A binder that docks against an exposed β-strand faces two chemical problems: it must satisfy the strand's backbone hydrogen bonds and accommodate the side chains around it. On this bacterial DUF2442 domain-containing protein, those side chains were a mixture of hydrophobic and charged groups.

Target sequence: MNFSEIPRAKKIEIKDDRLIVELVDGRILIVPLVWYPRLWHATPEERKQFELLADGEIIHWPLIDEDLSVEGLLAGRRSGESPESFSKWRKSRSGRETSDQKMEPDTLIGSG

The 77-residue minibinder met the site with a helix, a loop and a strand.

Starting binder sequence: MSEKERDRQKKIALKALDKVFDKLKKAGYGGVYWFITIRVTDEPNVFPINLDFEDEKAKELTKKLLRQEGPKFIFLN

The predicted pose of the binder on its target:
Amino acid sequence: MNFSEIPRAKKIEIKDDRLIVELVDGRILIVPLVWYPRLWHATPEERKQFELLADGEIIHWPLIDEDLSVEGLLAGRRSGESPESFSKWRKSRSGRETSDQKMEPDTLIGSG
Amino acid sequence: MSEKERDRQKKIALKALDKVFDKLKKAGYGGVYWFITIRVTDEPNVFPINLDFEDEKAKELTKKLLRQEGPKFIFLN
Repeated sequence: MNFSEIPRAKKIEIKDDRLIVELVDGRILIVPLVWYPRLWHATPEERKQFELLADGEIIHWPLIDEDLSVEGLLAGRRSGESPESFSKWRKSRSGRETSDQKMEPDTLIGSG
Repeated sequence: MSEKERDRQKKIALKALDKVFDKLKKAGYGGVYWFITIRVTDEPNVFPINLDFEDEKAKELTKKLLRQEGPKFIFLN
């Protein structure tokens, strides 16, 4: 198997408005986070909870149900989610967020 | 090079990019597409880099600004 030809992620970082992906082969990719609306609107906790699938070929965020392939990132592929699908997802979260007024930390400190 | 030194080199490259992103934003290129690939090699403070920009003016300004930073960026495109 010639898996060395397939680009693989090993470290993920989200900083400010950027997604930063370090590859096994020593490359570092920097892409605008706004290209992936679910990630852009995700909480820090949701962003932190990711996993590398298929030996680093896929980055998966289970809390927001988002998958990014490293090959797609290298190709400049943005989110293909329709505005309607994204809006539905946001409404689903907003309902949960509203019912979660009892969150232990006061997340309104510093005006989120 | 050690993993610790590789991480340090990564931070040096990204810090330079942060400064350039700030200047791009001030010059009216905030939010424009930037797909950037940097390599960390065994040569410290030298970074081969690919710049994929939708806007050629933003790309050329980015090259100009990166040349003013301390690390040496080698433009592959």

All structures were computer models, and the effects on binding were predicted from them rather than measured. Each step was compared with the parent sequence, the best design up to that point.

## Step 1: V40Q

V40, in the binder's strand, made a backbone hydrogen bond with target G26. In this binder, V40Q was predicted to reduce binding, and it was dropped. Glutamine only grazed G26, and the salt bridge from binder E3 to target K10 disappeared. Valine's preference for strand geometry may have helped align the backbone.

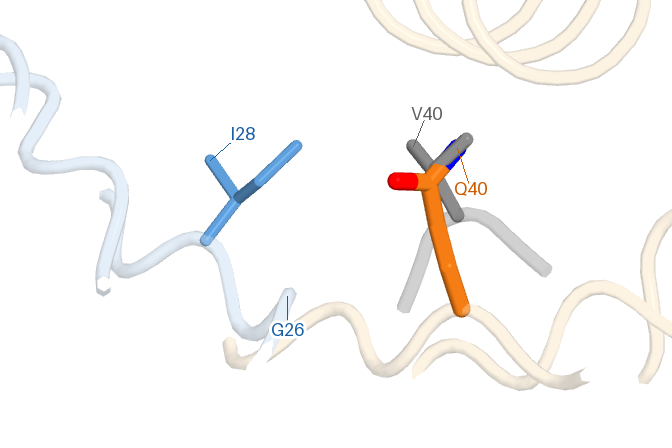
V40Q beside target G26 and I28, with the old side chain gray, the new one orange and target residues blue. Dashes in these pictures mark polar contacts in a single prediction; some don't hold up in repeat predictions, and the text doesn't count them.

## Step 2: I36M

Binder I36, also in the strand, paired its backbone with target I30 and packed against it. The prediction for I36M was no real difference, so isoleucine stayed. Methionine lost the packing but kept the hydrogen bond, which perhaps mattered more.

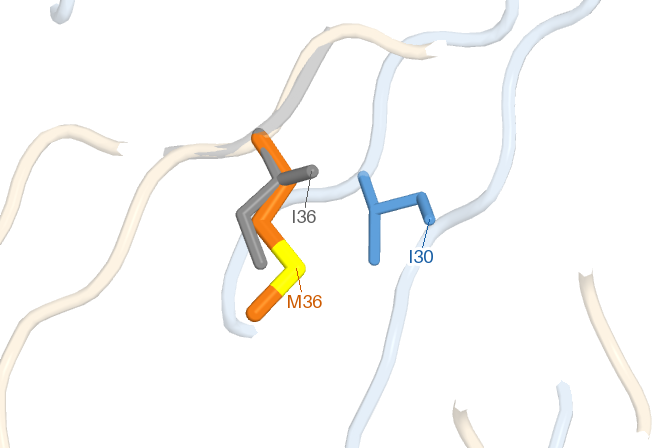
I36M beside target I30.

## Step 3: F21L

F21, in the binder's helix, rested on target R18 and I30. With F21L in place, the modelled binder appeared to match the parent sequence, which was retained. Leucine kept only the R18 contact, but new salt bridges, from binder D22 to target R18 and binder K25 to target D17, may have compensated.

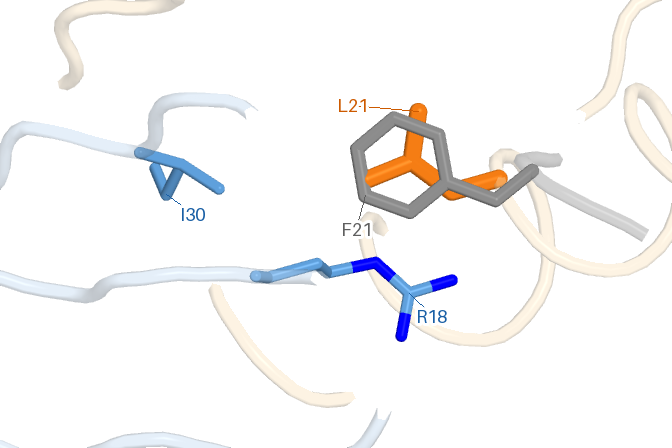
F21L with target R18 and I30.

## Step 4: E3Q

Binder helix residue E3 formed a salt bridge with target K10 but lay near the like charge of target E22. E3Q left predicted binding essentially unchanged and was not adopted. Glutamine hydrogen-bonded to the same lysine, so lost attraction and relieved repulsion plausibly cancelled.

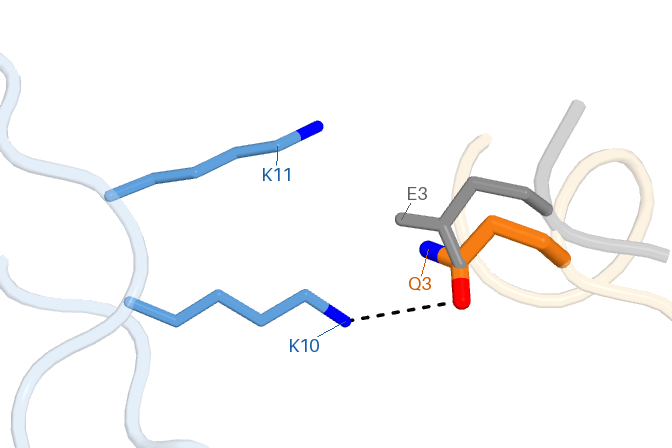
E3Q near target K10 and K11.

## Step 5: I38D

I38, in the binder's strand, paired with the backbone of target I28 and leaned on target I30. I38D gave a far poorer predicted binder and was rejected. The binder shifted, and aspartate lay against target G26 with both original contacts gone. A charge was probably too costly to desolvate beside these hydrophobic residues.

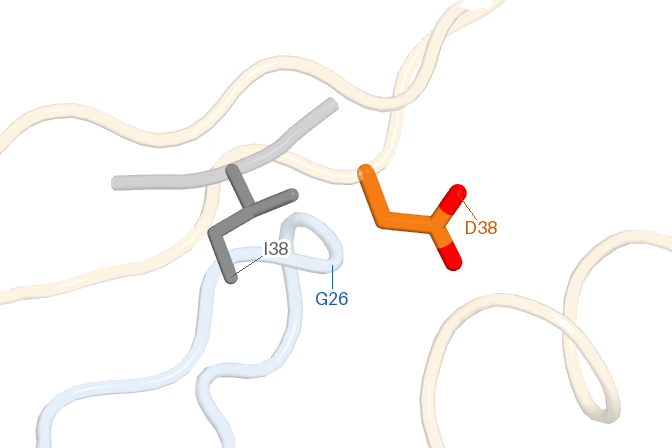
I38D near target G26, with the old binder laid onto the new pose.

## Step 6: W34Y

Binder strand residue W34 only brushed target I30, V31 and P32. Here W34Y was predicted to boost binding, and it entered the parent sequence. Tyrosine packed against all three and against target R18, suggesting that its smaller ring settled where the indole could not.

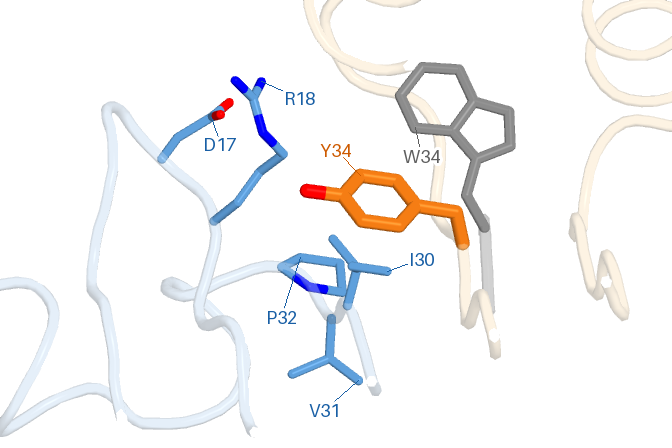
W34Y among target D17, R18, I30, V31 and P32.

## Step 7: Y34M

Y34M replaced the binder ring lying against target R18, I30, V31 and P32. The calculation pointed to a large loss in affinity, so tyrosine stayed. Methionine lost R18 and merely skimmed the others. A flexible chain presumably could not reproduce the ring's flat packing surface.

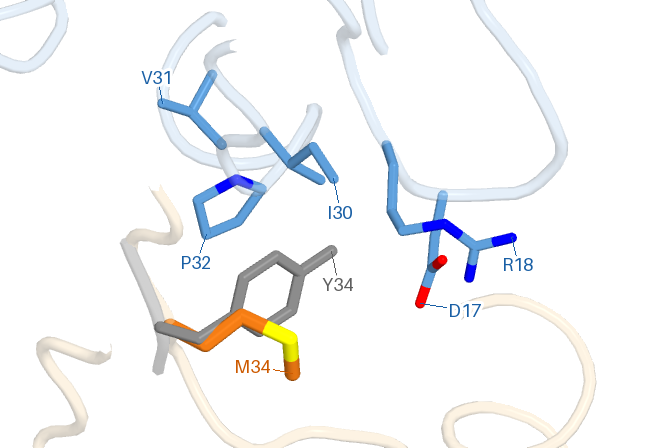
Y34M among target D17, R18, I30, V31 and P32.

## Step 8: L14S

L14 projected from the binder's helix onto target I20 and I30. With L14S in place, the binder was predicted to underperform the parent sequence, and leucine was kept. Serine made only glancing contact with target K15 and was probably too short and polar to cover the two isoleucines.

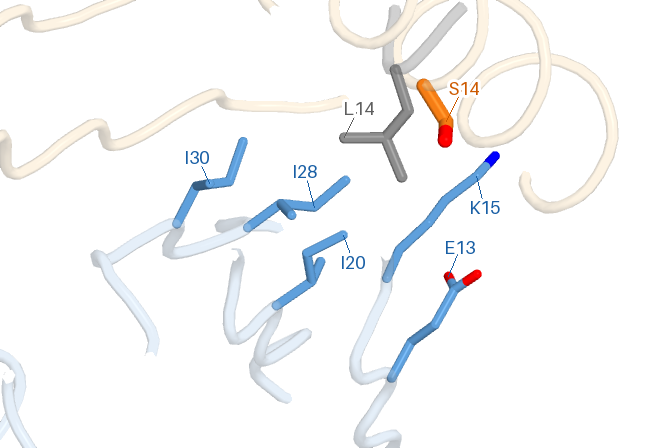
L14S with target E13, K15, I20, I28 and I30.

## Step 9: G30R + I38Q

Binder loop residue G30 lightly touched target D17, while binder I38 paired with target I28 and contacted target I30. G30R + I38Q greatly weakened predicted binding and was discarded. The binder moved, its arginine found no stable partner, and its glutamine lay against target R27. The resemblance to I38D suggested that polarity at position 38 was responsible, although neither change was tested alone.

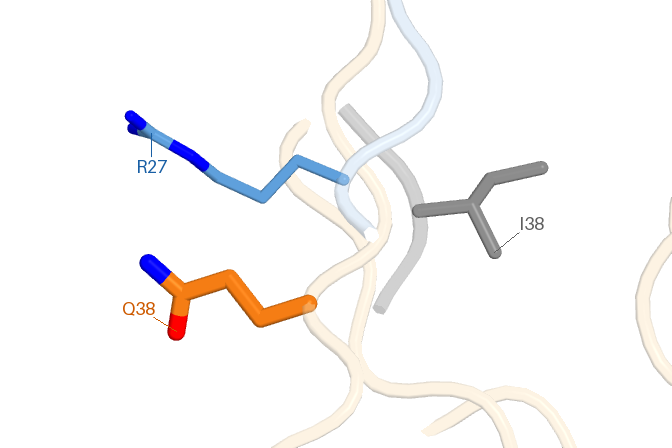
I38Q near target R27, with the old binder laid onto the new pose.

## Step 10: I36F

Binder I36 met target I30 through both backbone and side chain. I36F yielded a poorer predicted binder than the parent sequence and was set aside. Phenylalanine kept the hydrogen bond and lost the packing, just as the tolerated methionine had. These contacts did not explain the difference, though a rigid ring may have been harder to accommodate.

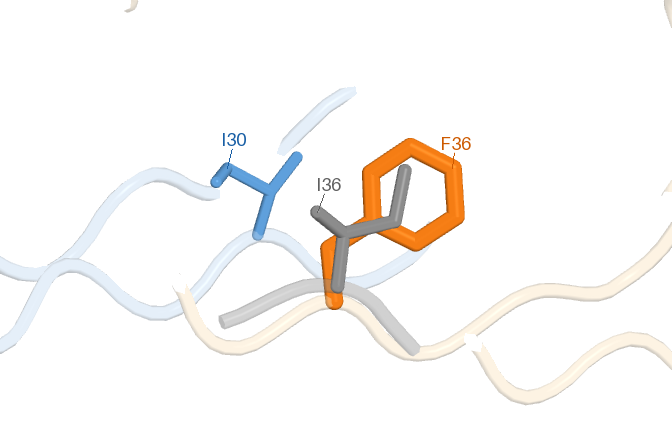
I36F beside target I30.

## Step 11: K10Q + V40N

In the binder's helix, K10 formed a salt bridge with target E22, touched target I28 and lay near the positive target K11. Binder V40 paired with target G26. Together, K10Q + V40N was predicted to reduce binding sharply and was rejected. Glutamine still touched I28 and asparagine kept the backbone bond, but the salt bridge vanished, as did binder L14's packing on target I20 and I30. Either change could have contributed.

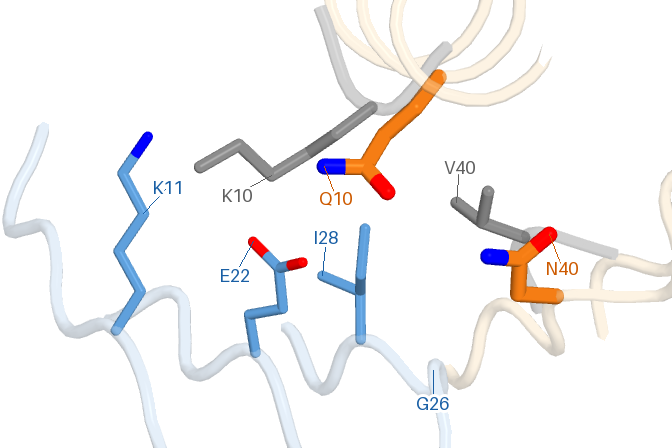
K10Q + V40N with target K11, E22, G26 and I28.

## Step 12: Y34L

Binder Y34 covered target R18, I30, V31 and P32. The modelled verdict on Y34L was a probable loss in affinity, and tyrosine again stayed. Like methionine, leucine missed R18 and scarcely reached the other three, implying that hydrophobicity could not substitute for shape.

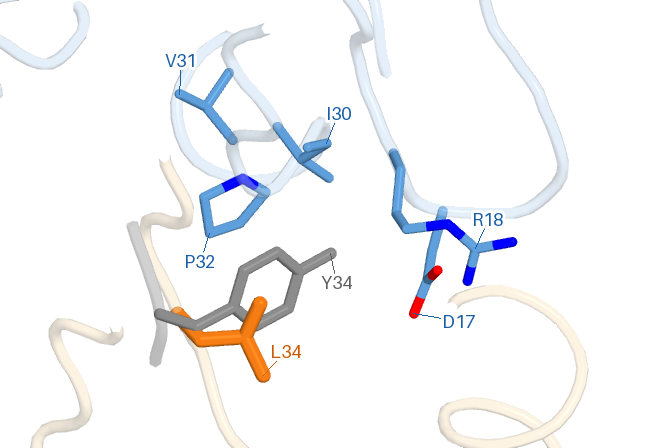
Y34L among target D17, R18, I30, V31 and P32.

## Step 13: L17M + F35L

Binder helix residue L17 touched target I30, and binder strand residue F35 lay against target L29, V31, W35 and L74. With L17M + F35L in place, the modelled binder appeared to outbind the parent sequence, and both changes were carried forward. Methionine kept the I30 contact, while leucine retained only V31 and L74. Target I30 also gained packing from binder F21 and lost it from binder I38. The hydrophobic surfaces may have fitted more comfortably, but neither change could be credited separately.

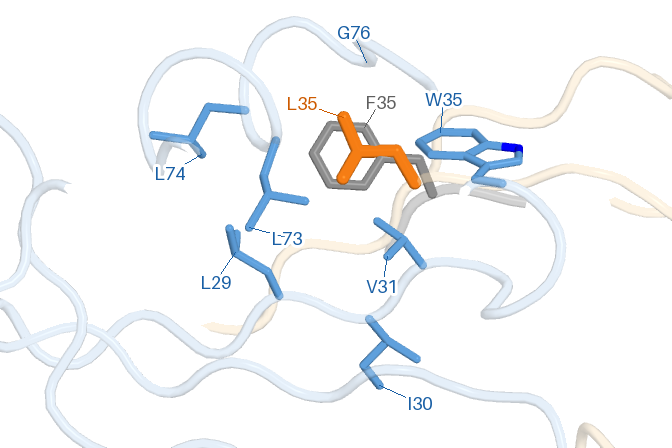
F35L among target L29, I30, V31, W35, L73, L74 and G76.

## Step 14: I38Y

Binder I38 now made only its backbone bond with target I28. I38Y left computed binding about the same and was not adopted. Tyrosine kept that bond and packed against target I28 and I30, a gain perhaps offset by losses elsewhere, including the bond from binder V40 to target G26.

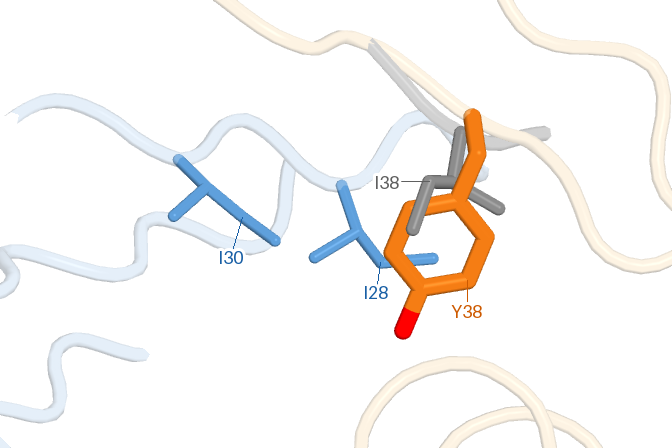
I38Y beside target I28 and I30.

## Step 15: D18L

D18, in the binder's helix, formed salt bridges with target K15 and R18. D18L produced a far poorer predicted binder, so aspartate remained. Leucine hardly contacted either residue, and removing their shared counter-charge was the likely cause.

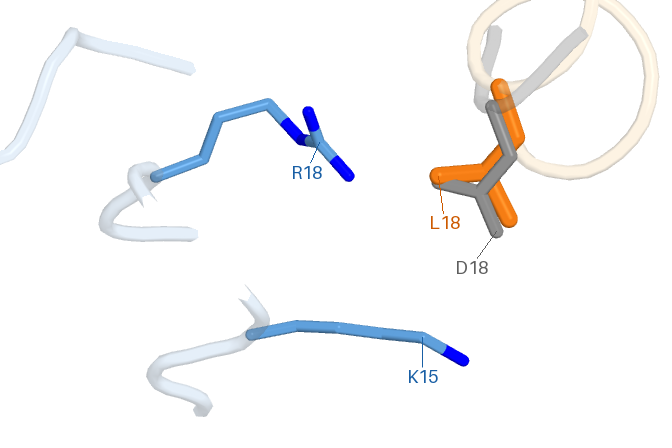
D18L with target K15 and R18.

## Step 16: Y33D

Y33, in the binder's loop, rested against target W35 and R78. In this binder, Y33D was predicted to boost binding, and it was kept. Aspartate still packed against W35, while adding a hydrogen bond to it and a salt bridge with R78. A carboxylate apparently suited the indole NH and the arginine's charge better than tyrosine had.

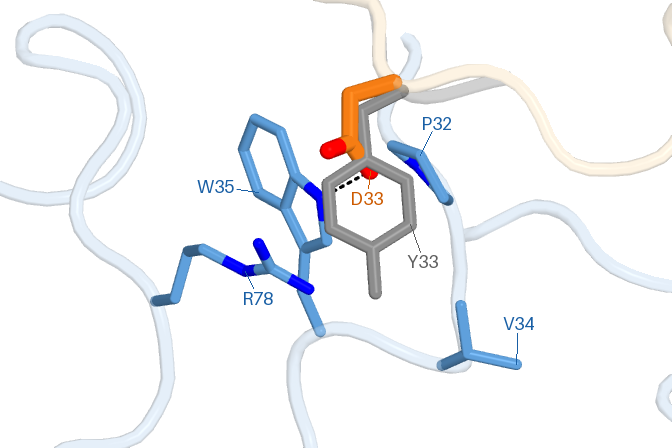
Y33D with target P32, V34, W35 and R78.

## What the target wanted

The best design combined L17M + Y33D + W34Y + F35L. It was predicted to bind far better than the starting sequence, and its interface was modelled with confidence.

Final binder sequence: MSEKERDRQKKIALKAMDKVFDKLKKAGYGGVDYLITIRVTDEPNVFPINLDFEDEKAKELTKKLLRQEGPKFIFLN

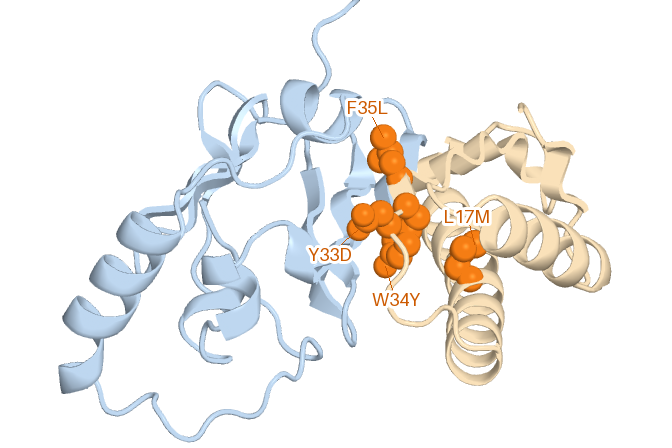
The final complex, with the target pale blue, the binder pale orange and side chains that differ from the start as orange spheres.

The predictions favored a binder strand whose positions 36, 38 and 40 paired with the backbone of target I30, I28 and G26. Isoleucine or methionine suited binder position 36, isoleucine or tyrosine suited 38, and valine suited 40. Around this pairing, they favored hydrophobic cover from binder Y34 and L14, phenylalanine or leucine at 21, and M17 together with L35. Acidic groups belonged opposite the target's positive charges, with binder D18 facing target K15 and R18, and binder D33 facing target R78 and the neighboring W35.

The binder changes to avoid, by the same predictions, were aspartate and possibly glutamine at 38, glutamine at 40, serine at 14, phenylalanine at 36, tryptophan, methionine or leucine at 34, and K10Q + V40N. Salt bridges differed in predicted value: the charge on binder E3 was dispensable, whereas replacing binder D18 with leucine was very costly.